Nanobody variants against a lipocalin-like domain-containing protein from Flavobacteriales

Target sequence: MKKILMMSLGVFALMSCSNDDENENAVSIVGTWKESKIVIYNGTNNAVLDTELPDDCDKKNTYEFTSNGILNSKIFYTKSDGICEEDGFFSESYTYDPATKKITVAGTTTDVIQLTQNELQIVYDVNDENGDGVDDQVVMFMYR

Starting nanobody, numbered sequentially rather than by an antibody scheme: EVQLVESGGGLVQAGGSLRLSCVASGIKYASLIMAWYRQPPGNERDWVATIGLLILGYADSVKGRFTVSRDNAKNTLYLQMNSLEPEDTATYYCWDRDRDIWGQGTLVTVSS

This is the structural model for those sequences.
Amino acid sequence: MKKILMMSLGVFALMSCSNDDENENAVSIVGTWKESKIVIYNGTNNAVLDTELPDDCDKKNTYEFTSNGILNSKIFYTKSDGICEEDGFFSESYTYDPATKKITVAGTTTDVIQLTQNELQIVYDVNDENGDGVDDQVVMFMYR
Amino acid sequence: EVQLVESGGGLVQAGGSLRLSCVASGIKYASLIMAWYRQPPGNERDWVATIGLLILGYADSVKGRFTVSRDNAKNTLYLQMNSLEPEDTATYYCWDRDRDIWGQGTLVTVSS
């Protein structure tokens, strides 16, 4: 019994501890992220409808999730004369629940599609872009 | 052609409330970042509030009294203005930051 439990516990403990620890402790949203792209997916079949890339100015934007629950965002925009200028610095509270994959920023909640060590995907918008009566997902991809 | 149209302005007594709307037409999906600005008579355009996916901010003069929100299904940006003061009198403009487009403005007059 102990020998069978040790084999079962070893397998379950490794799989359970690794999954739980890696899901909650090994991969964290904490850090500084930058936009890599926005992708629009068909709501019916998940096919890519469109991909939008950040311009050179938008590439300067940073989104810093701190360990104490603050999201610091430094945002730039391209003025009409073509000069890239810092638009503002924004600081808001956030929570992220890895069990539900929900992120809340300043009271607004949305889904995290994926979080790995170097990629974060957040649902930006749900809209029927192609007019087929099924809402499409607009997803912001970020990297660190 | 993308256009922004503000509405909901008017004359209101101090302490009152108004809700401004900014409807975007000619777009396929919401801009990442939008903002409200205001221009008091004879003054420059001042920042009021900004809203985005990961961004929410208010000018100190309106914090706690104004709330920006958006309904992407309606392509509409809102500004709920409470506890209005005479110094809130201005033409209010919405700004689509991603597209660098401004609305025509809606006038808010707060009387004492």
């Amino acid at each position: 019994m102990k020998k069978i439990l040790m084999m079962s516990l070893g397998v379950f403990a490794l799989m359970s501890c690794s999954n739980d620890d890696e899901n909650e402790n090994a991969v964290s949203i904490v850090g500084t992220w930058k936009e890599s792209k926005i992708v629009i997916y068909n709501g019916t079949n998940n096919a890519v409808l469109d991909t939008e890339l950040p311009d050179d100015c938008d590439k300067k934007n940073t989104y810093e999730f701190t360990s104490n629950g603050i999201l610091n965002s430094k945002i730039f925009y391209t003025k009409s004369d073509g000069i890239c200028e810092e638009d503002g610095f924004f600081s808001e509270s956030y929570t992220y629940d890895p069990a539900t994959k929900k992120i809340t920023v300043a009271g607004t909640t949305t889904d995290v599609i994926q979080l790995t060590q170097n990629e974060l995907q957040i649902v930006y918008d749900v809209n029927d872009e192609n007019g087929d009566g099924v809402d499409d997902q607009v997803v912001m991809f970020m990297y660190r | 052609e993308v256009q922004l149209v503000e509405s909901g302005g008017g004359l209101v007594q101090a302490g009152g409330s108004l809700r401004l709307s900014c409807v975007a037409s000619g777009i396929k999906y919401a801009s990442l970042i939008m903002a409200w600005y205001r221009q008091p008579p004879g003054n420059e355009r001042d920042w009021v509030a900004t809203i985005g996916l990961l961004i929410l901010g208010y000018a100190d003069s309106v914090k706690g009294r104004f709330t920006v929100s958006r309904d992407n299904a309606k392509n509409t940006l809102y500004l709920q203005m409470n506890s209005l003061e005479p110094e809130d009198t201005a033409t209010y403009y919405c700004w689509d930051r991603d597209r660098d487009i401004w609305g025509q403005g809606t006038l808010v007059t707060v009387s004492s």

Nothing here was measured: the structures and the effects on binding are all computed predictions.

Variant 1. K28N+L54N is predicted to bind far more weakly than the parent (the best design so far, here the starting nanobody), and is set aside. In the parent, K28 of CDR1 rests against target E129, and L54 of CDR2 sits among target Y63, L71 and M142. The variant cannot be placed reliably on the target. A polar amide in that hydrophobic cluster is a plausible cause, though K28N may contribute.

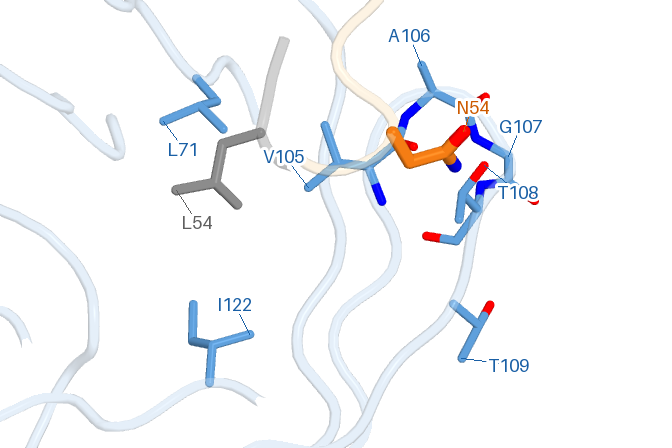
L54N laid onto the parent's pose near target L71, V105 and I122, with the old side chain gray, the new one orange and target residues blue. In every panel, a dashed line is a polar contact in that particular model; the discussion ignores those that don't recur across predictions.

Variant 2. With S31A+I55V, the modelled interaction gets stronger, and this becomes the parent. In CDR2, V55 keeps isoleucine's contacts with target I75 and F90 using one carbon less. In CDR1, the backbone hydrogen bond from position 31 to target Y124 fades to a light touch. Binder L32 gains target I38, while framework N72 loses its hydrogen bond to target D125. These mixed changes do not clearly explain the gain.

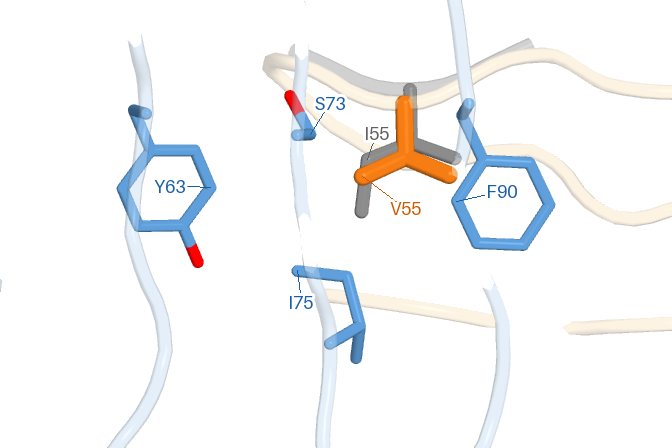
I55V beside target Y63, S73, I75 and F90.

Variant 3. K28N+V55I is expected to reduce affinity, so the parent stays. The parent's K28 makes a backbone hydrogen bond to target N127, whereas N28 only grazes target E129. I55 meets the same target I75 and F90 as valine. Binder L32 loses target I38, and new contacts from binder L54 and N72 do not rescue the design. Since K28N still allows a defined complex here, L54N looks the likelier source of trouble in variant 1.

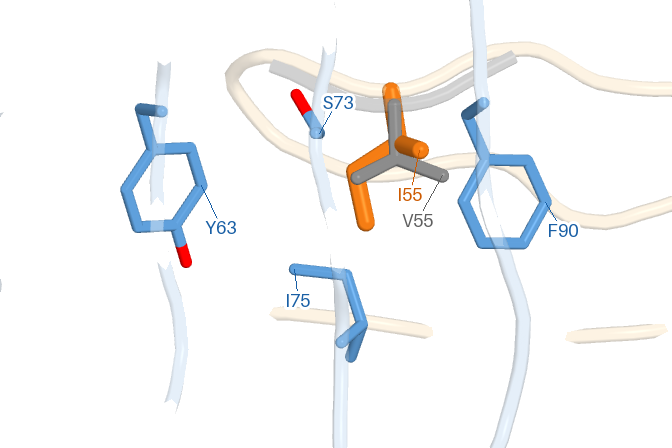
V55I beside target Y63, S73, I75 and F90.

Variant 4. Predicted affinity increases with A30P+D100T, and both mutations are carried forward. In CDR1, P30 keeps alanine's backbone hydrogen bond to target Y124 and trades the one to target D125 for packing against that residue. In CDR3, D100 had touched and hydrogen-bonded to target Y77, while T100 just brushes target T78. Proline may steady the loop, and removing a negative charge may suit this acidic target, but the two effects cannot be separated.

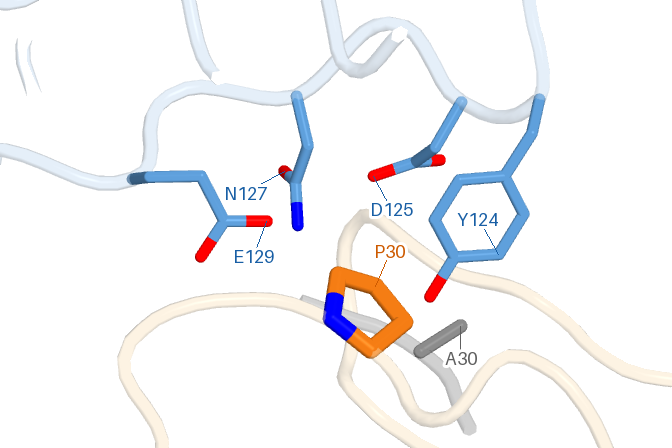
A30P with target Y124, D125, N127 and E129.

Variant 5. Y29R+L56I leaves predicted affinity essentially unchanged and is not adopted. In CDR1, R29 retains tyrosine's contacts with target I40, E52 and V138. It gives up target Y124 and the backbone hydrogen bond to target E129, but reaches target I38 and forms a salt bridge with E52. In CDR2, I56 keeps target E92 and loses A106. Arginine's long aliphatic stem and charged tip seem a fair substitute for the ring on this partly hydrophobic, partly acidic patch.

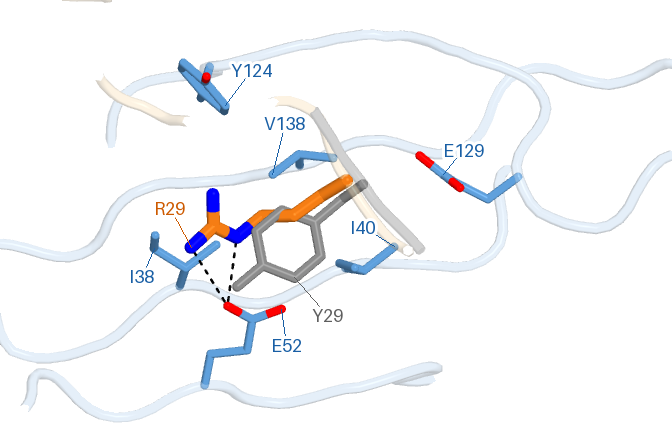
Y29R among target I38, I40, E52, Y124, E129 and V138.

Variant 6. The modelled interaction gets much weaker with L53Q+L54E, which is discarded. The parent's L53 lies against target I122, Y124 and M140. Its L54 contacts target Y63, L71, I122 and M142, with a backbone hydrogen bond to target S73. No dependable complex emerges for the variant, probably because burying an amide and a carboxylate among these side chains costs hydration with little in return.

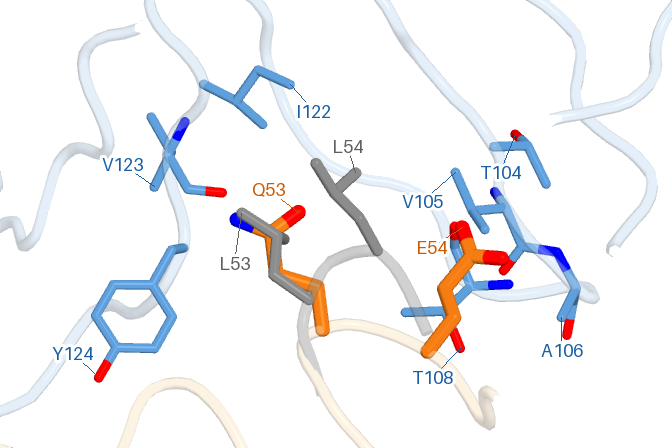
L53Q+L54E laid onto the parent's pose near target V105, A106, I122 and Y124.

Variant 7. L53V+L56V is predicted to bind much more weakly, and the parent is retained. V53 still touches target Y124 but no longer reaches I122 or M140, and V56 keeps target A106 while losing E92. Binder R97 picks up target I75. Both CDR2 replacements are hydrophobic, so the problem appears to be reach or shape: valine is shorter than leucine and branches closer to the backbone.

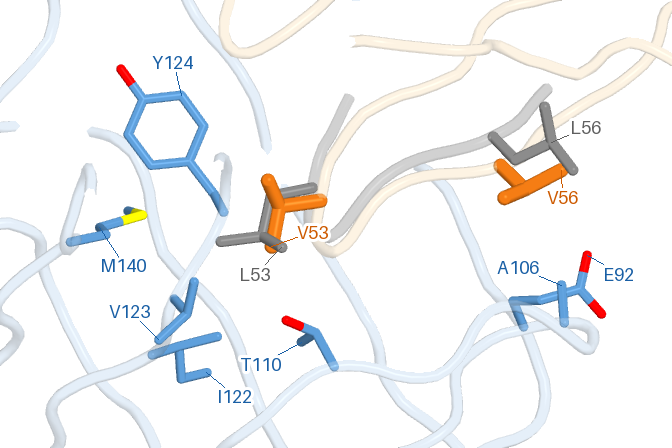
L53V+L56V with target E92, A106, I122, Y124 and M140.

Variant 8. K28T+I33F is expected to reduce affinity sharply and goes no further. In the current parent, K28 forms a salt bridge with target D50, whereas T28 only skims target I40 and E129. In CDR1, F33 adds target Y63 to isoleucine's contact with target I75. However, binder L53 loses target M140, and binder Y29 loses its backbone hydrogen bond to target E129. The lost charge, crowding by the new ring, or both could be responsible.

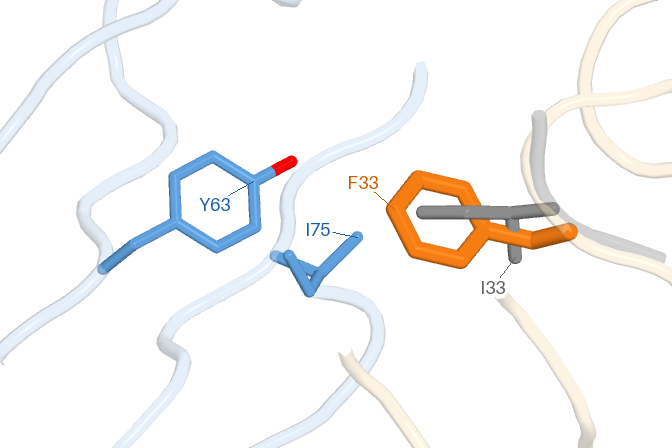
I33F beside target Y63 and I75.

Variant 9. Predicted affinity decreases steeply with P30Y+L54G, leaving the parent in place. The mutations remove the proline that lies against target D125 and the leucine side chain lodged among target Y63, L71, I122 and M142. The resulting binding mode is too uncertain to interpret. Glycine would leave that hydrophobic site empty and loosen CDR2, while tyrosine adds bulk and backbone freedom to CDR1.

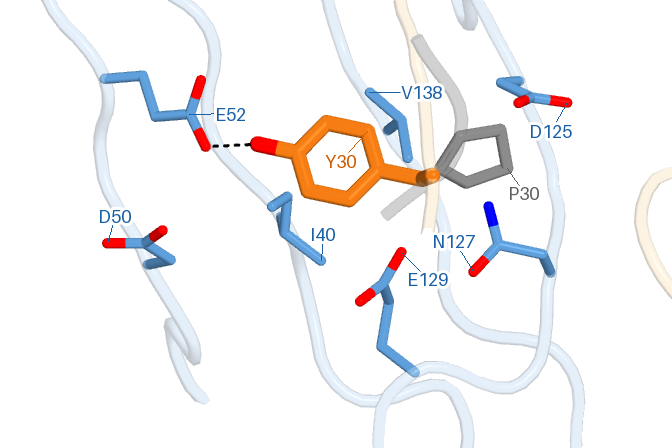
P30Y with target I40, D50, E52, D125, N127 and E129.

Variant 10. Y29L+R97S makes the modelled interaction far weaker and is dropped. L29 keeps target I40 and E52 but loses Y124, V138 and the backbone hydrogen bond to E129. In CDR3, S97 still touches target Y77, but lacks arginine's salt bridge with target D58 and hydrogen bond to the backbone of target F76. The bridge from binder K28 to target D50 also disappears. Both loops lose their hold in places, so neither mutation can be singled out.

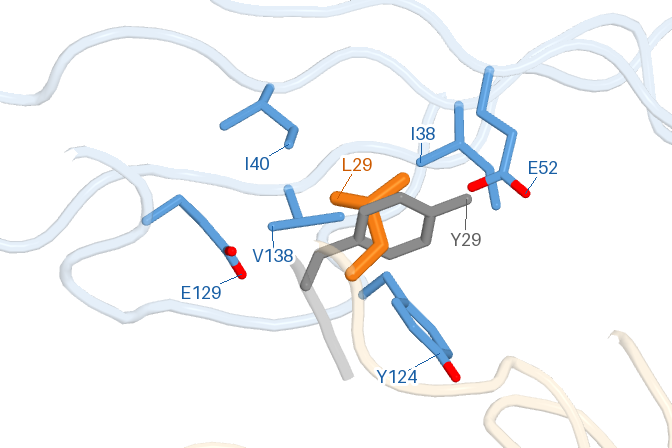
Y29L among target I38, I40, E52, Y124, E129 and V138.

Variant 11. L32I+G57P is predicted to bind far less tightly, so the parent stands. In CDR1, L32 lies against target Y124 and M140 and hydrogen-bonds to Y124 through its backbone. In CDR2, G57 makes only glancing contact with target F90. The variant has no well-defined placement. Isoleucine's earlier branch may fit poorly, or proline may forbid a backbone shape that glycine allows.

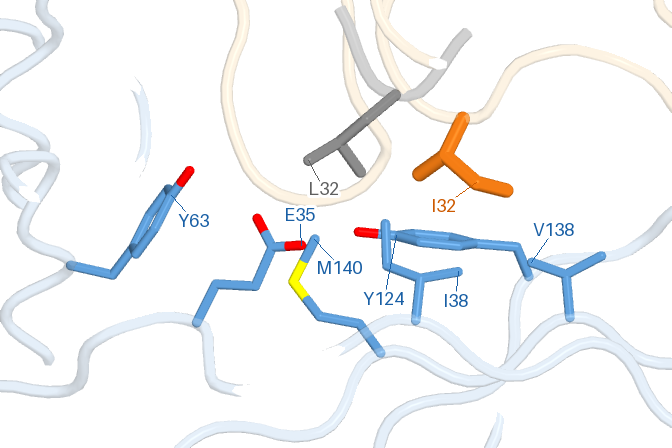
L32I among target E35, I38, Y63, Y124, V138 and M140.

Variant 12. For I27L+G57L, predicted affinity decreases greatly, and the pair is rejected. The parent's I27, in CDR1, and G57 only brush target E129 and F90, respectively. The variant docks differently, with L27 making no consistent contact and L57 grazing target D87. Together with variant 11, this suggests that position 57 may need glycine's small size or flexibility, although it never changes alone.

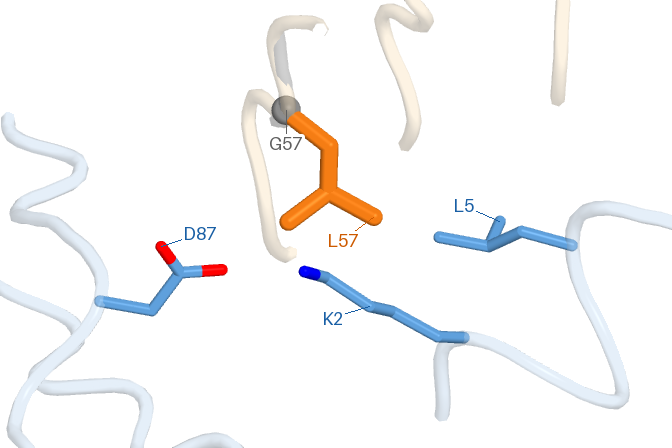
G57L near target K2, L5 and D87, with the parent laid onto the variant's pose.

Variant 13. P30Y+A31D is expected to reduce affinity and is not kept. Y30 leans on target Y124 but loses proline's backbone hydrogen bond to it and the contact with target D125. D31 preserves the backbone hydrogen bond to target Y124 that A31 makes in this parent, while bringing negative charge to an acidic region. Binder Y29 loses target Y124, and binder R70 gains a hydrogen bond to it. A defined complex survives P30Y here, pointing toward L54G as the larger problem in variant 9.

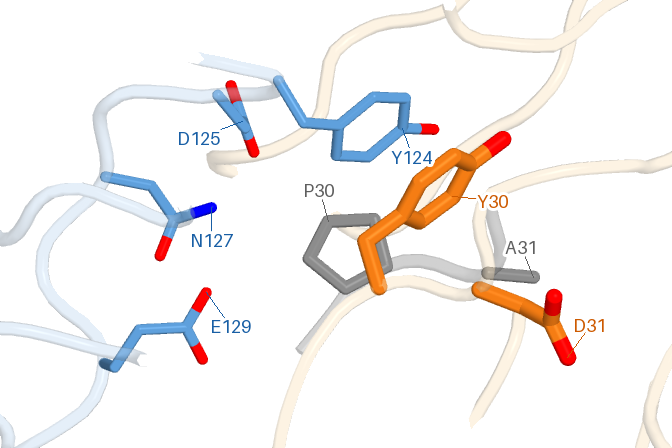
P30Y+A31D with target Y124, D125, N127 and E129.

Variant 14. With L53A+L56H, the modelled interaction gets much weaker, and the parent is unchanged. Like valine before it, A53 holds only target Y124 and loses I122 and M140. H56 keeps leucine's contacts with target E92 and A106. Binder R97 gains target I75, but binder Y29 loses target Y124 and its backbone hydrogen bond to target E129. The recurring pattern suggests that position 53 needs leucine's reach.

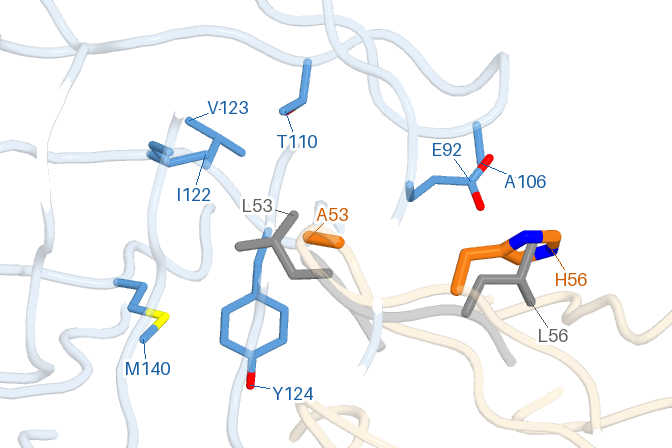
L53A+L56H with target E92, A106, I122, Y124 and M140.

Variant 15. L54S+R97K is predicted to bind much more weakly and is set aside. Its position on the target is uncertain, as with every other replacement of L54. Serine is probably too small and polar for the site around target Y63, L71, I122 and M142. Lysine keeps the positive charge, but may not bridge target D58 and the backbone of target F76 as arginine's broad guanidinium group does.

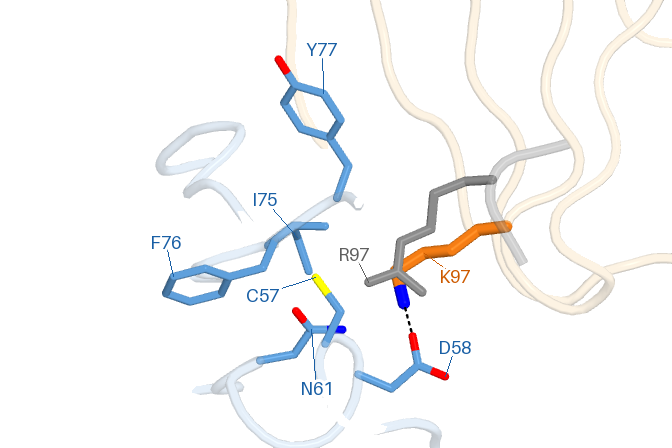
R97K with target D58, N61, I75, F76 and Y77.

Variant 16. Predicted affinity decreases sharply with K28Q+T50F, so neither mutation is retained. Neutral Q28 loses the salt bridge with target D50 and makes only slight contact with target N127. In CDR2, F50 keeps threonine's contact with target F90 and adds D87. Meanwhile, binder Y29 loses target Y124 and binder L56 loses target A106. As in variant 8, a larger ring broadens local contact without rescuing a design that lacks K28.

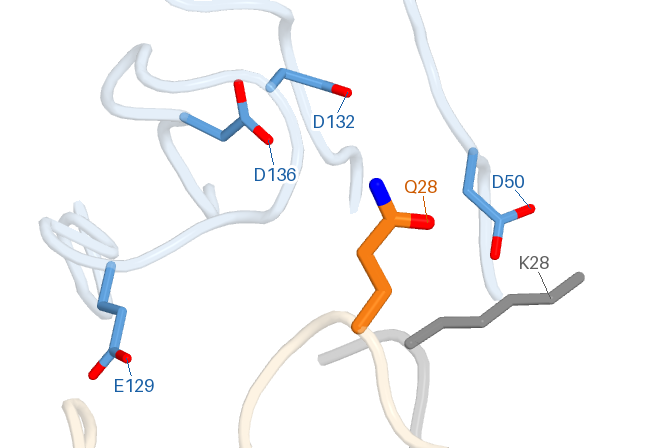
K28Q near target D50, E129, D132 and D136.

Variant 17. K28P+V55I is expected to reduce affinity greatly, and the parent remains. P28 gives up the salt bridge with target D50 and hardly reaches target E129, while neighboring binder Y29 loses target Y124. I55 again contacts target I75 and F90 just as valine does. The visible losses lie in CDR1, which suggests that proline suits position 28 poorly, though V55I may share the cost.

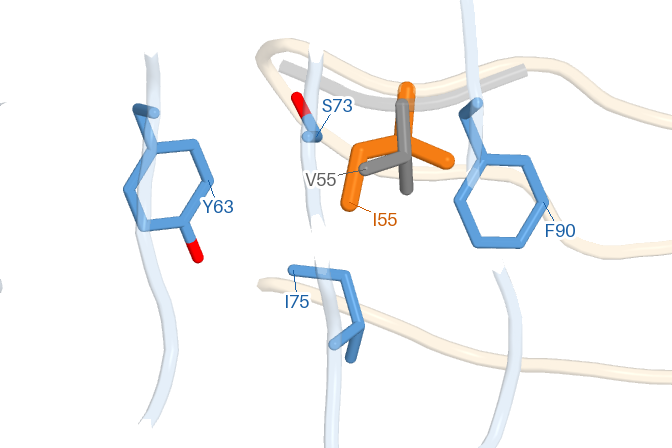
V55I beside target Y63, S73, I75 and F90.

The best design is variant 4, carrying A30P+S31A+I55V+D100T. It is predicted to bind far more tightly than the starting nanobody, with moderate confidence in the modelled interface.

Final sequence: EVQLVESGGGLVQAGGSLRLSCVASGIKYPALIMAWYRQPPGNERDWVATIGLLVLGYADSVKGRFTVSRDNAKNTLYLQMNSLEPEDTATYYCWDRDRTIWGQGTLVTVSS

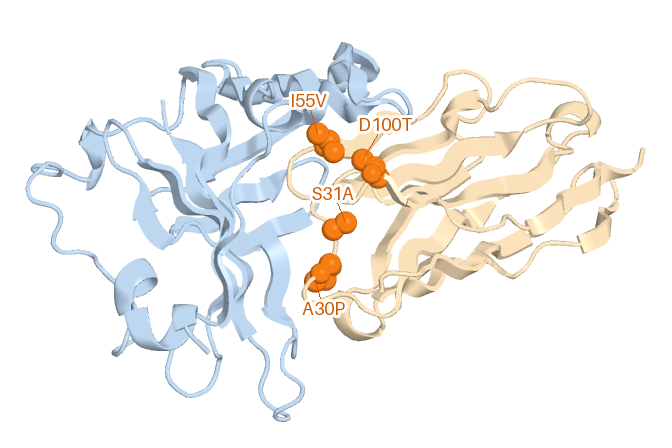
The final complex, with the target pale blue, the binder pale orange and the side chains that differ from the start as orange spheres.

For this target, the predictions favor a hydrophobic center flanked by positive charges, although every variant pairs mutations and single-position preferences remain inferences. The center needs leucine-sized side chains: binder L54 among target Y63, L71, I122 and M142, and binder L53 and L32 against target Y124 and M140. Beside them, binder I33, W47, T50 and V55 cover the patch formed by target I75 and F90. At the edges, the favored residues are binder K28 for target D50 and binder R97 for target D58 and the F76 backbone.

CDR1 should keep the backbone hydrogen bonds from positions 30 to 32 to target Y124, with proline at 30 and alanine at 31 the best combination seen. Binder position 29 favors a large side chain spanning target I40, E52 and V138, either tyrosine or arginine, and position 56 appears to accept leucine or isoleucine. Valine at 55 and neutral threonine at 100 each belong to a pair with higher predicted affinity. The predictions argue against small or polar residues at binder positions 53 and 54, removing the charge at 28 or 97, and replacing G57. They give no support to adding aromatic bulk at 30, 33 or 50.